# Antibody Fv against an Actinomycetota NIL domain-containing protein

Target sequence: MTTSQRLFVSFPEALVDRPMVYEIIKRFDVIPSIRRANVEEHSGWTILEISGEAQSIADSIAYLEELGCTVNQMEGDVLQG

Starting Fv, with each chain numbered sequentially: VH: DVQLQESGPSLVKPSQTLSLTCSVTGDPRTVGLWSWIRKFPGNRLEYMGYVAYSGRSVYNPSLKSRISITRDTSKNQYYLDLNSVTTEDTATYYCANDPLEYWGQGTLVTVSA VL: DIVLTQSPATLSVTPGNSVSLSCRASQSVRKALHWYQQKSHESPRLLIKYADDRVSGIPSRFRGRGRGTRFRLSINSVETEDFGMYFCQQDSRRTTTFGGGTKLEIK

Backbone model:
Amino acid sequence: MTTSQRLFVSFPEALVDRPMVYEIIKRFDVIPSIRRANVEEHSGWTILEISGEAQSIADSIAYLEELGCTVNQMEGDVLQG
Amino acid sequence: DVQLQESGPSLVKPSQTLSLTCSVTGDPRTVGLWSWIRKFPGNRLEYMGYVAYSGRSVYNPSLKSRISITRDTSKNQYYLDLNSVTTEDTATYYCANDPLEYWGQGTLVTVSA
Amino acid sequence: DIVLTQSPATLSVTPGNSVSLSCRASQSVRKALHWYQQKSHESPRLLIKYADDRVSGIPSRFRGRGRGTRFRLSINSVETEDFGMYFCQQDSRRTTTFGGGTKLEIK
């Protein structure tokens, strides 16, 4: 059963040049969609919508956190004006 | 370019703790996980575990009761402690990054009375 | 635990001929399967990451393929510098495992 989660991912300088999106595709068979990104010399962040099996998405999040990312789930909240 | 170098004793007595240091030089920005691997006589490789950039460690279940992998980011070093060694722990020990692209030269540790 | 079984254990080849090395996983590792070369008195050297992505600087005669449980490393026109041990490794779970290796030797 395929599902999706929207994630805010921030990463420190040590990970700026690491191809983390490529890695999670290859490791976990997920389909990420980059919604927004900001990559600076010493840090960065991205908003990813990751589709796949629920466990594969969970494994992807755990992997990113183990590398040193901070991952915050952005699902579910609808804010109206 | 990243370079890794293992250091520590080459001979350890049974029941003691094997302690090794991995020193990292060069630009570490491509290194997120810090792994230890060992190669037994007969060319068998065993992944021992890693410490993540966050400081969290994950270990091979067969070693979980005896192993500690830690790091000191201010020194660009990470450490292996393996408790209660036996002669079966005789091996060449390597440190490496993830996905195991940069390896140290390896250090042979013999466990013998 | 995911067990990686490499075959053959030893492969004798005349330089100039091509070979194919096999790695079979006990469970699917998706594409998280990597290939290493280790020559005598050297550290392992990563050749192929994620089944088929050749590392920069590795000669094009090395090619990887596969997904899931069945993987192969091909070496076209083996050169004398290619002799040594070859290992597959998976990291699709948090605990990494290695195969038992294939020794590539001169015939």

All structures and binding effects described here are computed, and none is measured.

## The target helices and CDR-L2

The first mutant is heavy L33→R + light K31→R + light T95→N. Heavy L33 (CDR-H1) rests on target L67, light K31 (CDR-L1) lies against the like-charged target K26, and light T95 (CDR-L3) has no lasting contact. The model says these substitutions strengthen the interface, and the mutant becomes the parent sequence. Heavy R33 forms a salt bridge with target E66 and touches Y63, though it comes near the positive R27. The light positions behave as before, so the new bridge is the likeliest cause, but it is not tested separately.

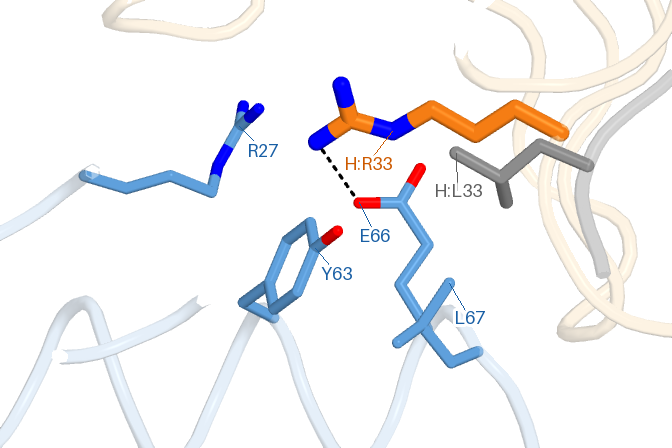
Heavy L33→R beside target R27, Y63, E66 and L67, with the old side chain gray, the new one orange and target residues blue. Dashes in these pictures mark polar contacts in a single prediction; only those that persist from model to model count as bonds in the text.

In heavy T30→R + heavy Y53→R + light D53→V, the old residues respectively graze target A14, cover L67 and G68, and hydrogen-bond to Y22. With the parent sequence as the baseline, predicted affinity is about level, and the parent stays. Heavy R30 gains a salt bridge to target D17 and backbone hydrogen bonds, heavy R53 keeps the tyrosine's contacts, and light V53 loses the bond to Y22. Gains and losses may cancel.

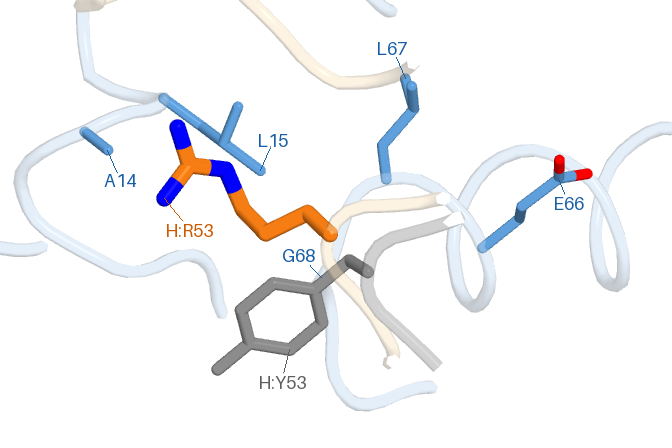
Heavy Y53→R near target E66, L67 and G68.

Light D53→E lengthens the CDR-L2 acid that bonds to target Y22. Predicted recognition is poorer than in the parent sequence, so the aspartate stays. The hydrogen bond survives, but light Y50 leaves target E23, heavy R33 leaves Y63, and light R30 trades D29 for S56 and D59. The extra length may nudge the Fv out of place.

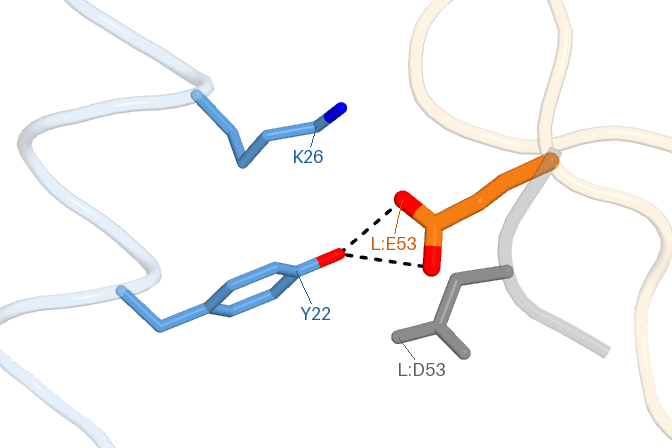
Light D53→E with target Y22 and K26.

Heavy R33→F + light D53→E + light R94→G pairs that glutamate with the removal of arginines that bridge to target E66. The modelled interface weakens, and the mutant is dropped. Heavy F33 touches target Y63 and E66 without offering a charge, light G94 loses contact, and light E53 adds a salt bridge to K26. The lost charge pairs probably matter, although the glutamate is unfavorable even alone.

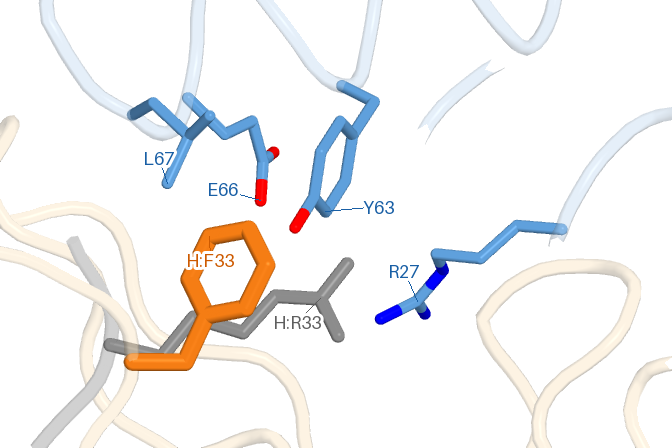
Heavy R33→F among target R27, Y63, E66 and L67.

Light D52→S replaces a CDR-L2 acid that only brushes target K26. Predicted affinity stays near baseline, and the parent sequence is kept. The serine makes no stable contact, while light D53 picks up a salt bridge to K26, perhaps covering for it.

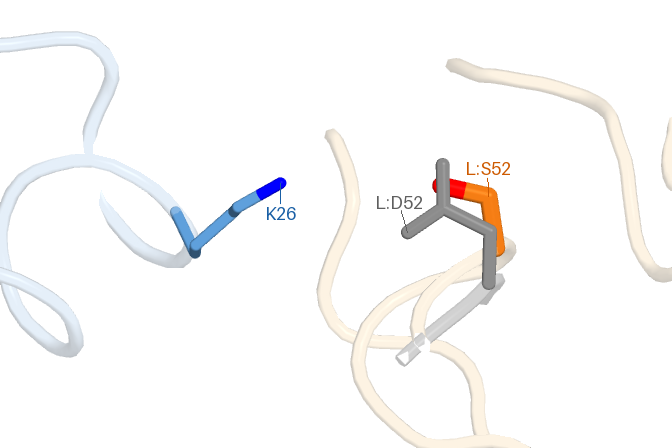
Light D52→S near target K26.

## The heavy loops and the surface around target R27

Heavy P28→V alters a CDR-H1 residue with no persistent target contact. Computed recognition is about equal to that of the parent sequence, which stays. The valine also sits clear of the target, which probably explains the tolerance.

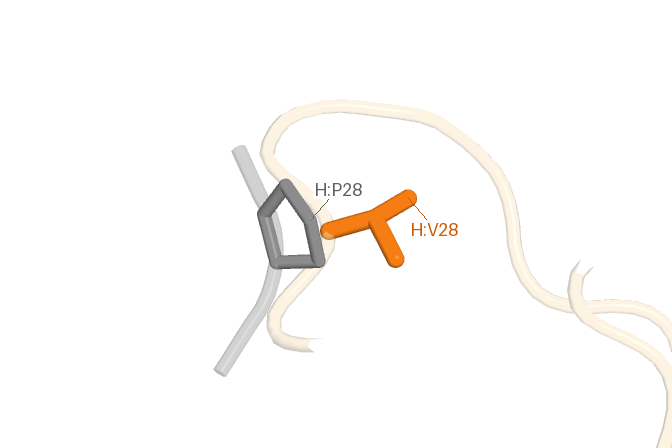
Heavy P28→V, with no target residue close enough to draw.

Next comes heavy V31→I + light Y50→E + light R93→H. Heavy V31 touches target A14, and light R93 has no steady partner. Light Y50, in CDR-L2, lies across target Y22, E23, K26 and R27 and hydrogen-bonds to R27. The model says the interface is much weaker, and the mutant is discarded. It has no reliable pose to inspect. Losing the broad aromatic contact is a plausible cause, but the other substitutions may contribute.

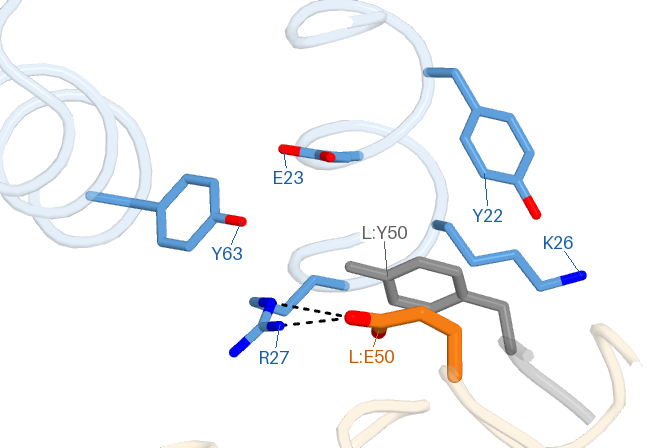
Light Y50→E with target Y22, E23, K26 and R27.

Light D53→K reverses the charge of the residue bonded to target Y22. Predicted affinity falls far below baseline, so the aspartate again stays. The model cannot place this Fv with confidence. A long, positive side chain probably fits badly beside target K26, and with the glutamate and valine results, this suggests a preference for short residues.

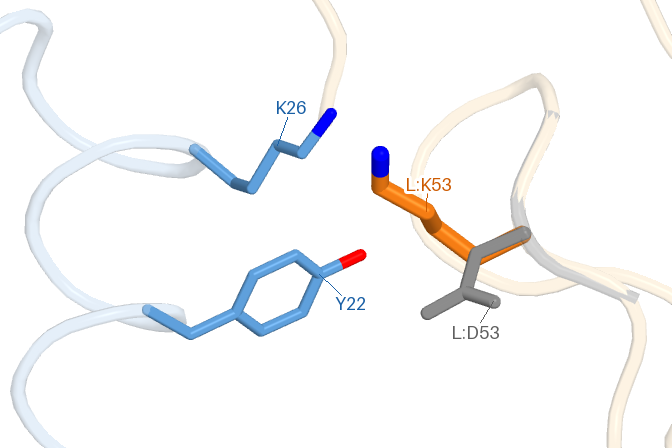
Light D53→K, overlaid on the parent's pose, with target Y22 and K26.

Heavy Y53→G removes the CDR-H2 ring that lies over target L67 and G68. Predicted recognition improves, and this becomes the parent sequence. The glycine makes a backbone-to-backbone hydrogen bond with target E66. Elsewhere, heavy R29 gains contact with target V16, and heavy D98 bonds to R18 through a backbone group. Shedding the side chain seems to let the loop settle closer to the helix.

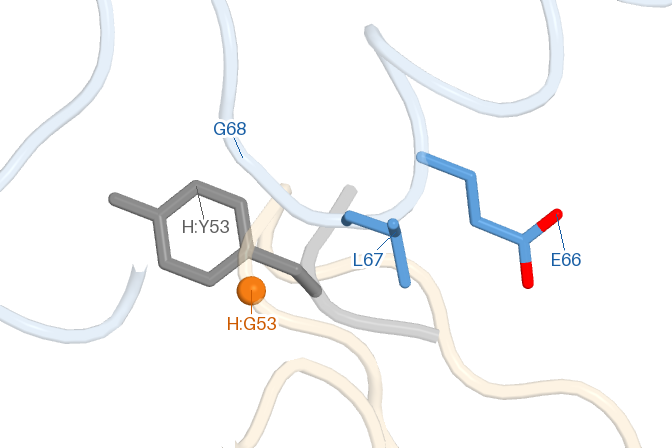
Heavy Y53→G beside target E66, L67 and G68.

Heavy R29→K + light R30→Y + light Y50→D involves both chains. Heavy R29 (CDR-H1) forms salt bridges with target E13 and D17, touches V16, and bonds to the backbone of D17, R18 and E41. Light R30 touches target F28, and light Y50 covers Y22, K26 and R27. The modelled interface weakens sharply, and the mutant is set aside. The pose shifts, with heavy K29 losing its hold and heavy T30 leaving target A14 and D17. Light Y30 bonds to target D59 and light D50 pairs with R27, but these apparently cannot make up for the losses.

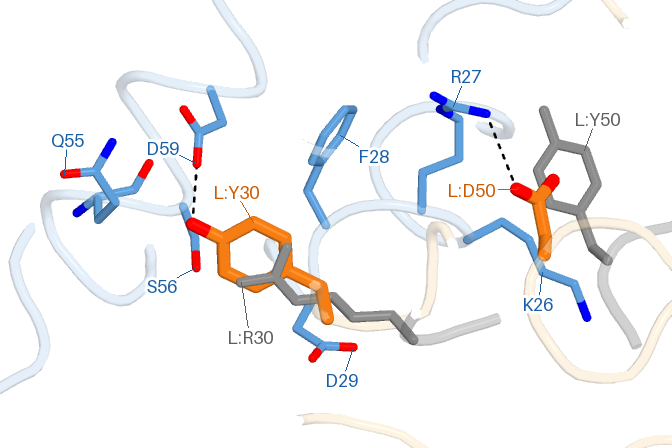
Light R30→Y + light Y50→D with target K26, R27, F28, S56 and D59.

Light S92→Y enlarges a CDR-L3 residue that just reaches target R27 and F28. Against the parent sequence, it raises predicted affinity and is carried forward. Light Y92 lies against both residues and makes a backbone hydrogen bond with R27. Light R30 and Y50 also gain contacts with R27, and light R31 bonds to the K26 backbone. The ring probably fills space that serine leaves open.

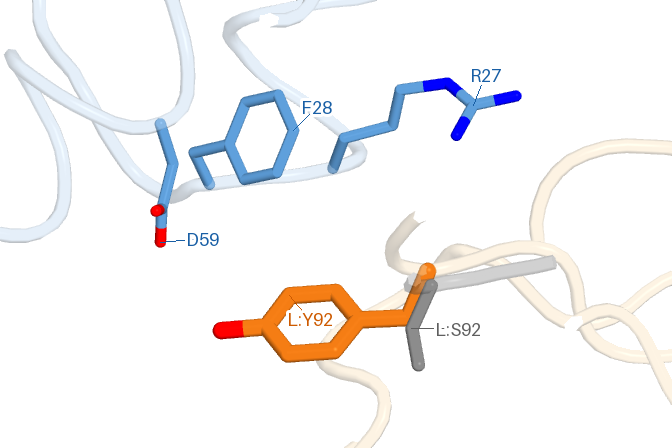
Light S92→Y with target R27, F28 and D59.

In heavy G32→I + light Y50→K + light R93→H, heavy G32 skims target L15, R18, E66 and L67. Light Y50 spans the Y22–R27 helix face, and light R93 now bridges to target D59. Predicted recognition is far poorer, and the parent sequence stays. No trustworthy pose emerges, so the cause is uncertain. Isoleucine may crowd the glycine's site, and lysine would put a positive charge beside target K26 and R27.

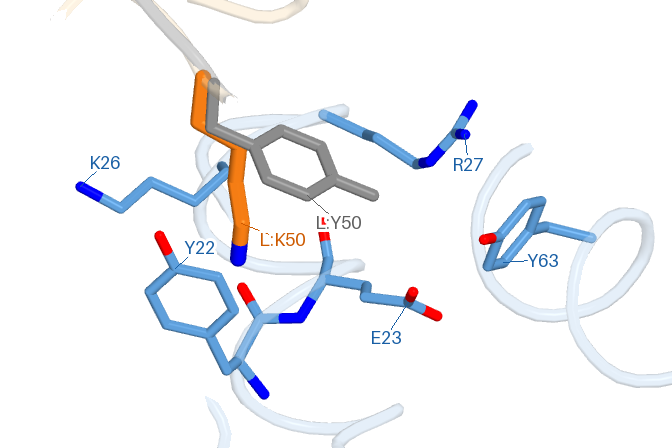
Light Y50→K, overlaid on the parent's pose, with target Y22, E23, K26 and R27.

## The target E13–R18 loop and E66

Heavy T30→S trims a residue that touches target D17 and R18 and makes backbone hydrogen bonds with A14 and R18. The model says the interface is essentially intact, and the threonine is retained. Serine keeps all these contacts, suggesting that the methyl group adds little.

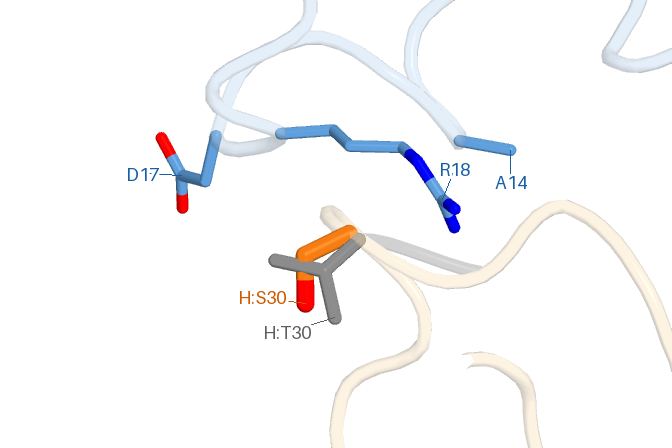
Heavy T30→S with target A14, D17 and R18.

Heavy R33→H + heavy P99→E + light Y92→K replaces an arginine paired with target E66, a CDR-H3 proline grazing R18, and the ring on R27 and F28. Predicted affinity drops far below baseline, and the mutant is dropped. In a shifted pose, heavy H33 and light K92 make only glancing contacts, and heavy R29 loses much of its grip. Heavy E99 bridges to target R18 but sits near the acidic E23. That gain seems too small to offset the lost bridge and ring.

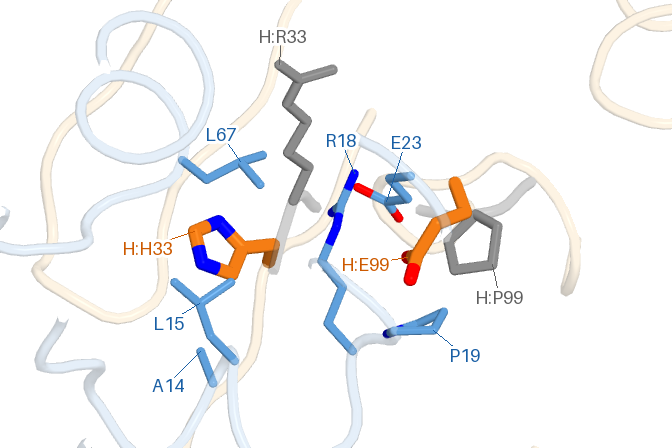
Heavy R33→H + heavy P99→E near target L15, R18, E23 and L67, with the parent overlaid on the mutant's pose.

Heavy R29→K + heavy A52→S + light D91→G changes the arginine on the target E13–R18 loop, an alanine against E66, and a CDR-L3 acid paired with R27. Computed recognition is much poorer, so the parent sequence stands. Heavy K29 merely brushes target A14, and heavy T30 loses its loop contacts. Heavy S52 still touches E66, while light G91 keeps the backbone bond to R27 without the salt bridge. Lysine may be unable to reproduce arginine's branched hydrogen bonding, though the missing acid could also matter.

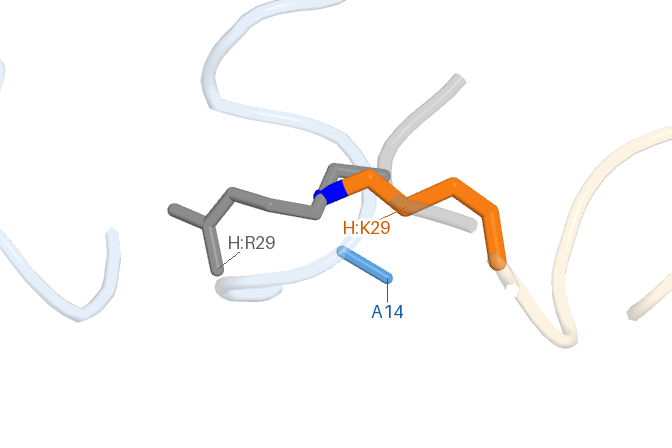
Heavy R29→K near target A14, with the parent overlaid on the mutant's pose.

Heavy Y50→R replaces a CDR-H2 tyrosine that touches and hydrogen-bonds to target E66. The modelled interface is about as strong as before, and the tyrosine stays. The arginine forms a salt bridge with E66, but heavy R29 loses target E13 and V16, so the effects may balance.

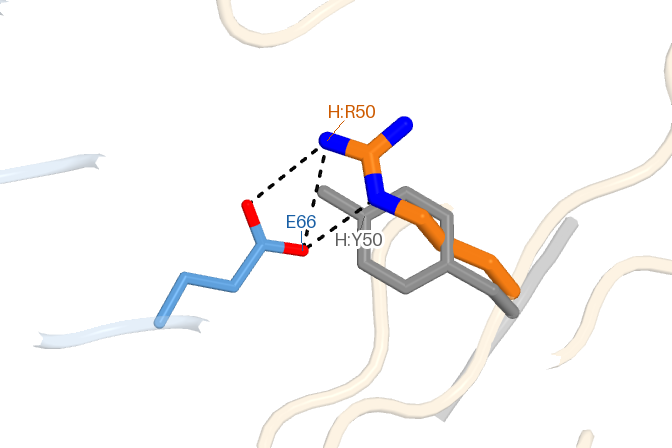
Heavy Y50→R with target E66.

Heavy R33→F + heavy Y50→F + heavy D98→N removes polar groups that bind target E66 and the CDR-H3 charge paired with R18. Predicted affinity ends up far below baseline, and the mutant is discarded. Heavy F33 moves to target L15 and L67, heavy F50 touches E66 without a hydrogen bond, and heavy N98 hardly reaches R18. Greasy contacts appear to be a poor exchange for these polar ones.

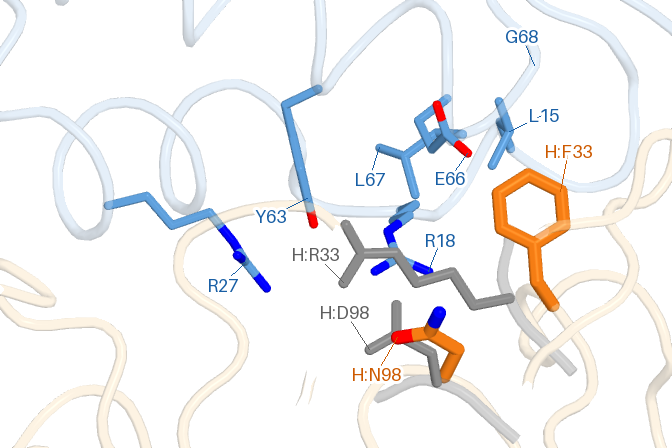
Heavy R33→F + heavy D98→N with target L15, R18, E66 and L67.

Heavy R29→T + heavy G53→E + light Y50→W alters the arginine holding target E13 and D17, the glycine bonded to E66, and the tyrosine bonded to R27. Predicted recognition is poorer than in the parent sequence, which is kept. Heavy T29 only skims target A14, and heavy E53 touches L67 without the backbone bond. Light W50 covers the same helix face but loses the hydrogen bond. Any of these losses could contribute.

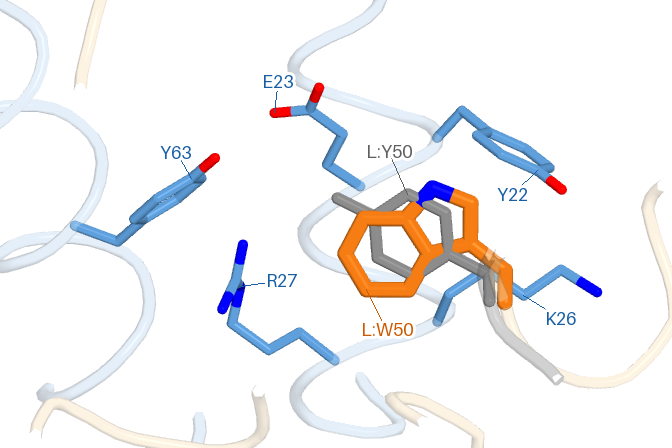
Light Y50→W with target Y22, E23, K26 and R27.

## What the target wants

The best design carries heavy L33→R + heavy Y53→G + light K31→R + light S92→Y + light T95→N. It is predicted to bind far better than the start, with a confidently modelled interface.

Final Fv: VH: DVQLQESGPSLVKPSQTLSLTCSVTGDPRTVGRWSWIRKFPGNRLEYMGYVAGSGRSVYNPSLKSRISITRDTSKNQYYLDLNSVTTEDTATYYCANDPLEYWGQGTLVTVSA VL: DIVLTQSPATLSVTPGNSVSLSCRASQSVRRALHWYQQKSHESPRLLIKYADDRVSGIPSRFRGRGRGTRFRLSINSVETEDFGMYFCQQDYRRNTTFGGGTKLEIK

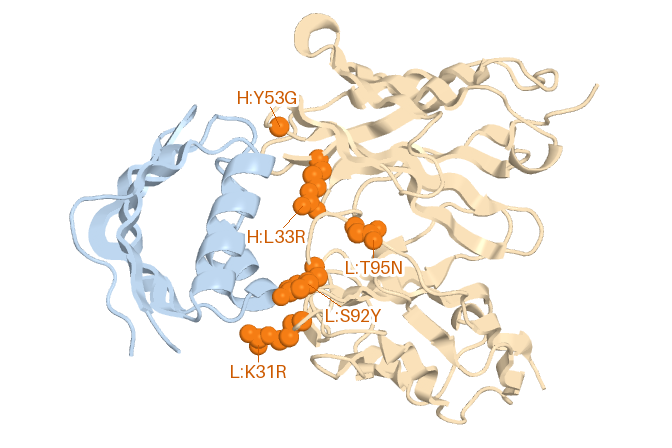
The final complex, with the target pale blue, the Fv pale orange and side chains that differ from the start shown as orange spheres.

Around target E66, the predictions favor positive or hydrogen-bonding side chains: arginine at heavy 33 and light 94, and tyrosine or arginine at heavy 50. Glycine at heavy 53 allows a backbone bond to the same residue. On the target E13–R18 loop, they favor arginine at heavy 29, aspartate at heavy 98, and threonine or serine at heavy 30. Along target Y22–F28, they favor tyrosines at light 50 and 92, an acid at light 91 and a short residue such as aspartate at light 53. Heavy 28 and light 52 tolerate the changes tried.

The predictions argue against glutamate or lysine at light 53. They also disfavor charged residues at light 50, replacing heavy R29 or R33, and neutralizing light D91 or heavy D98, although that evidence comes only from combined substitutions.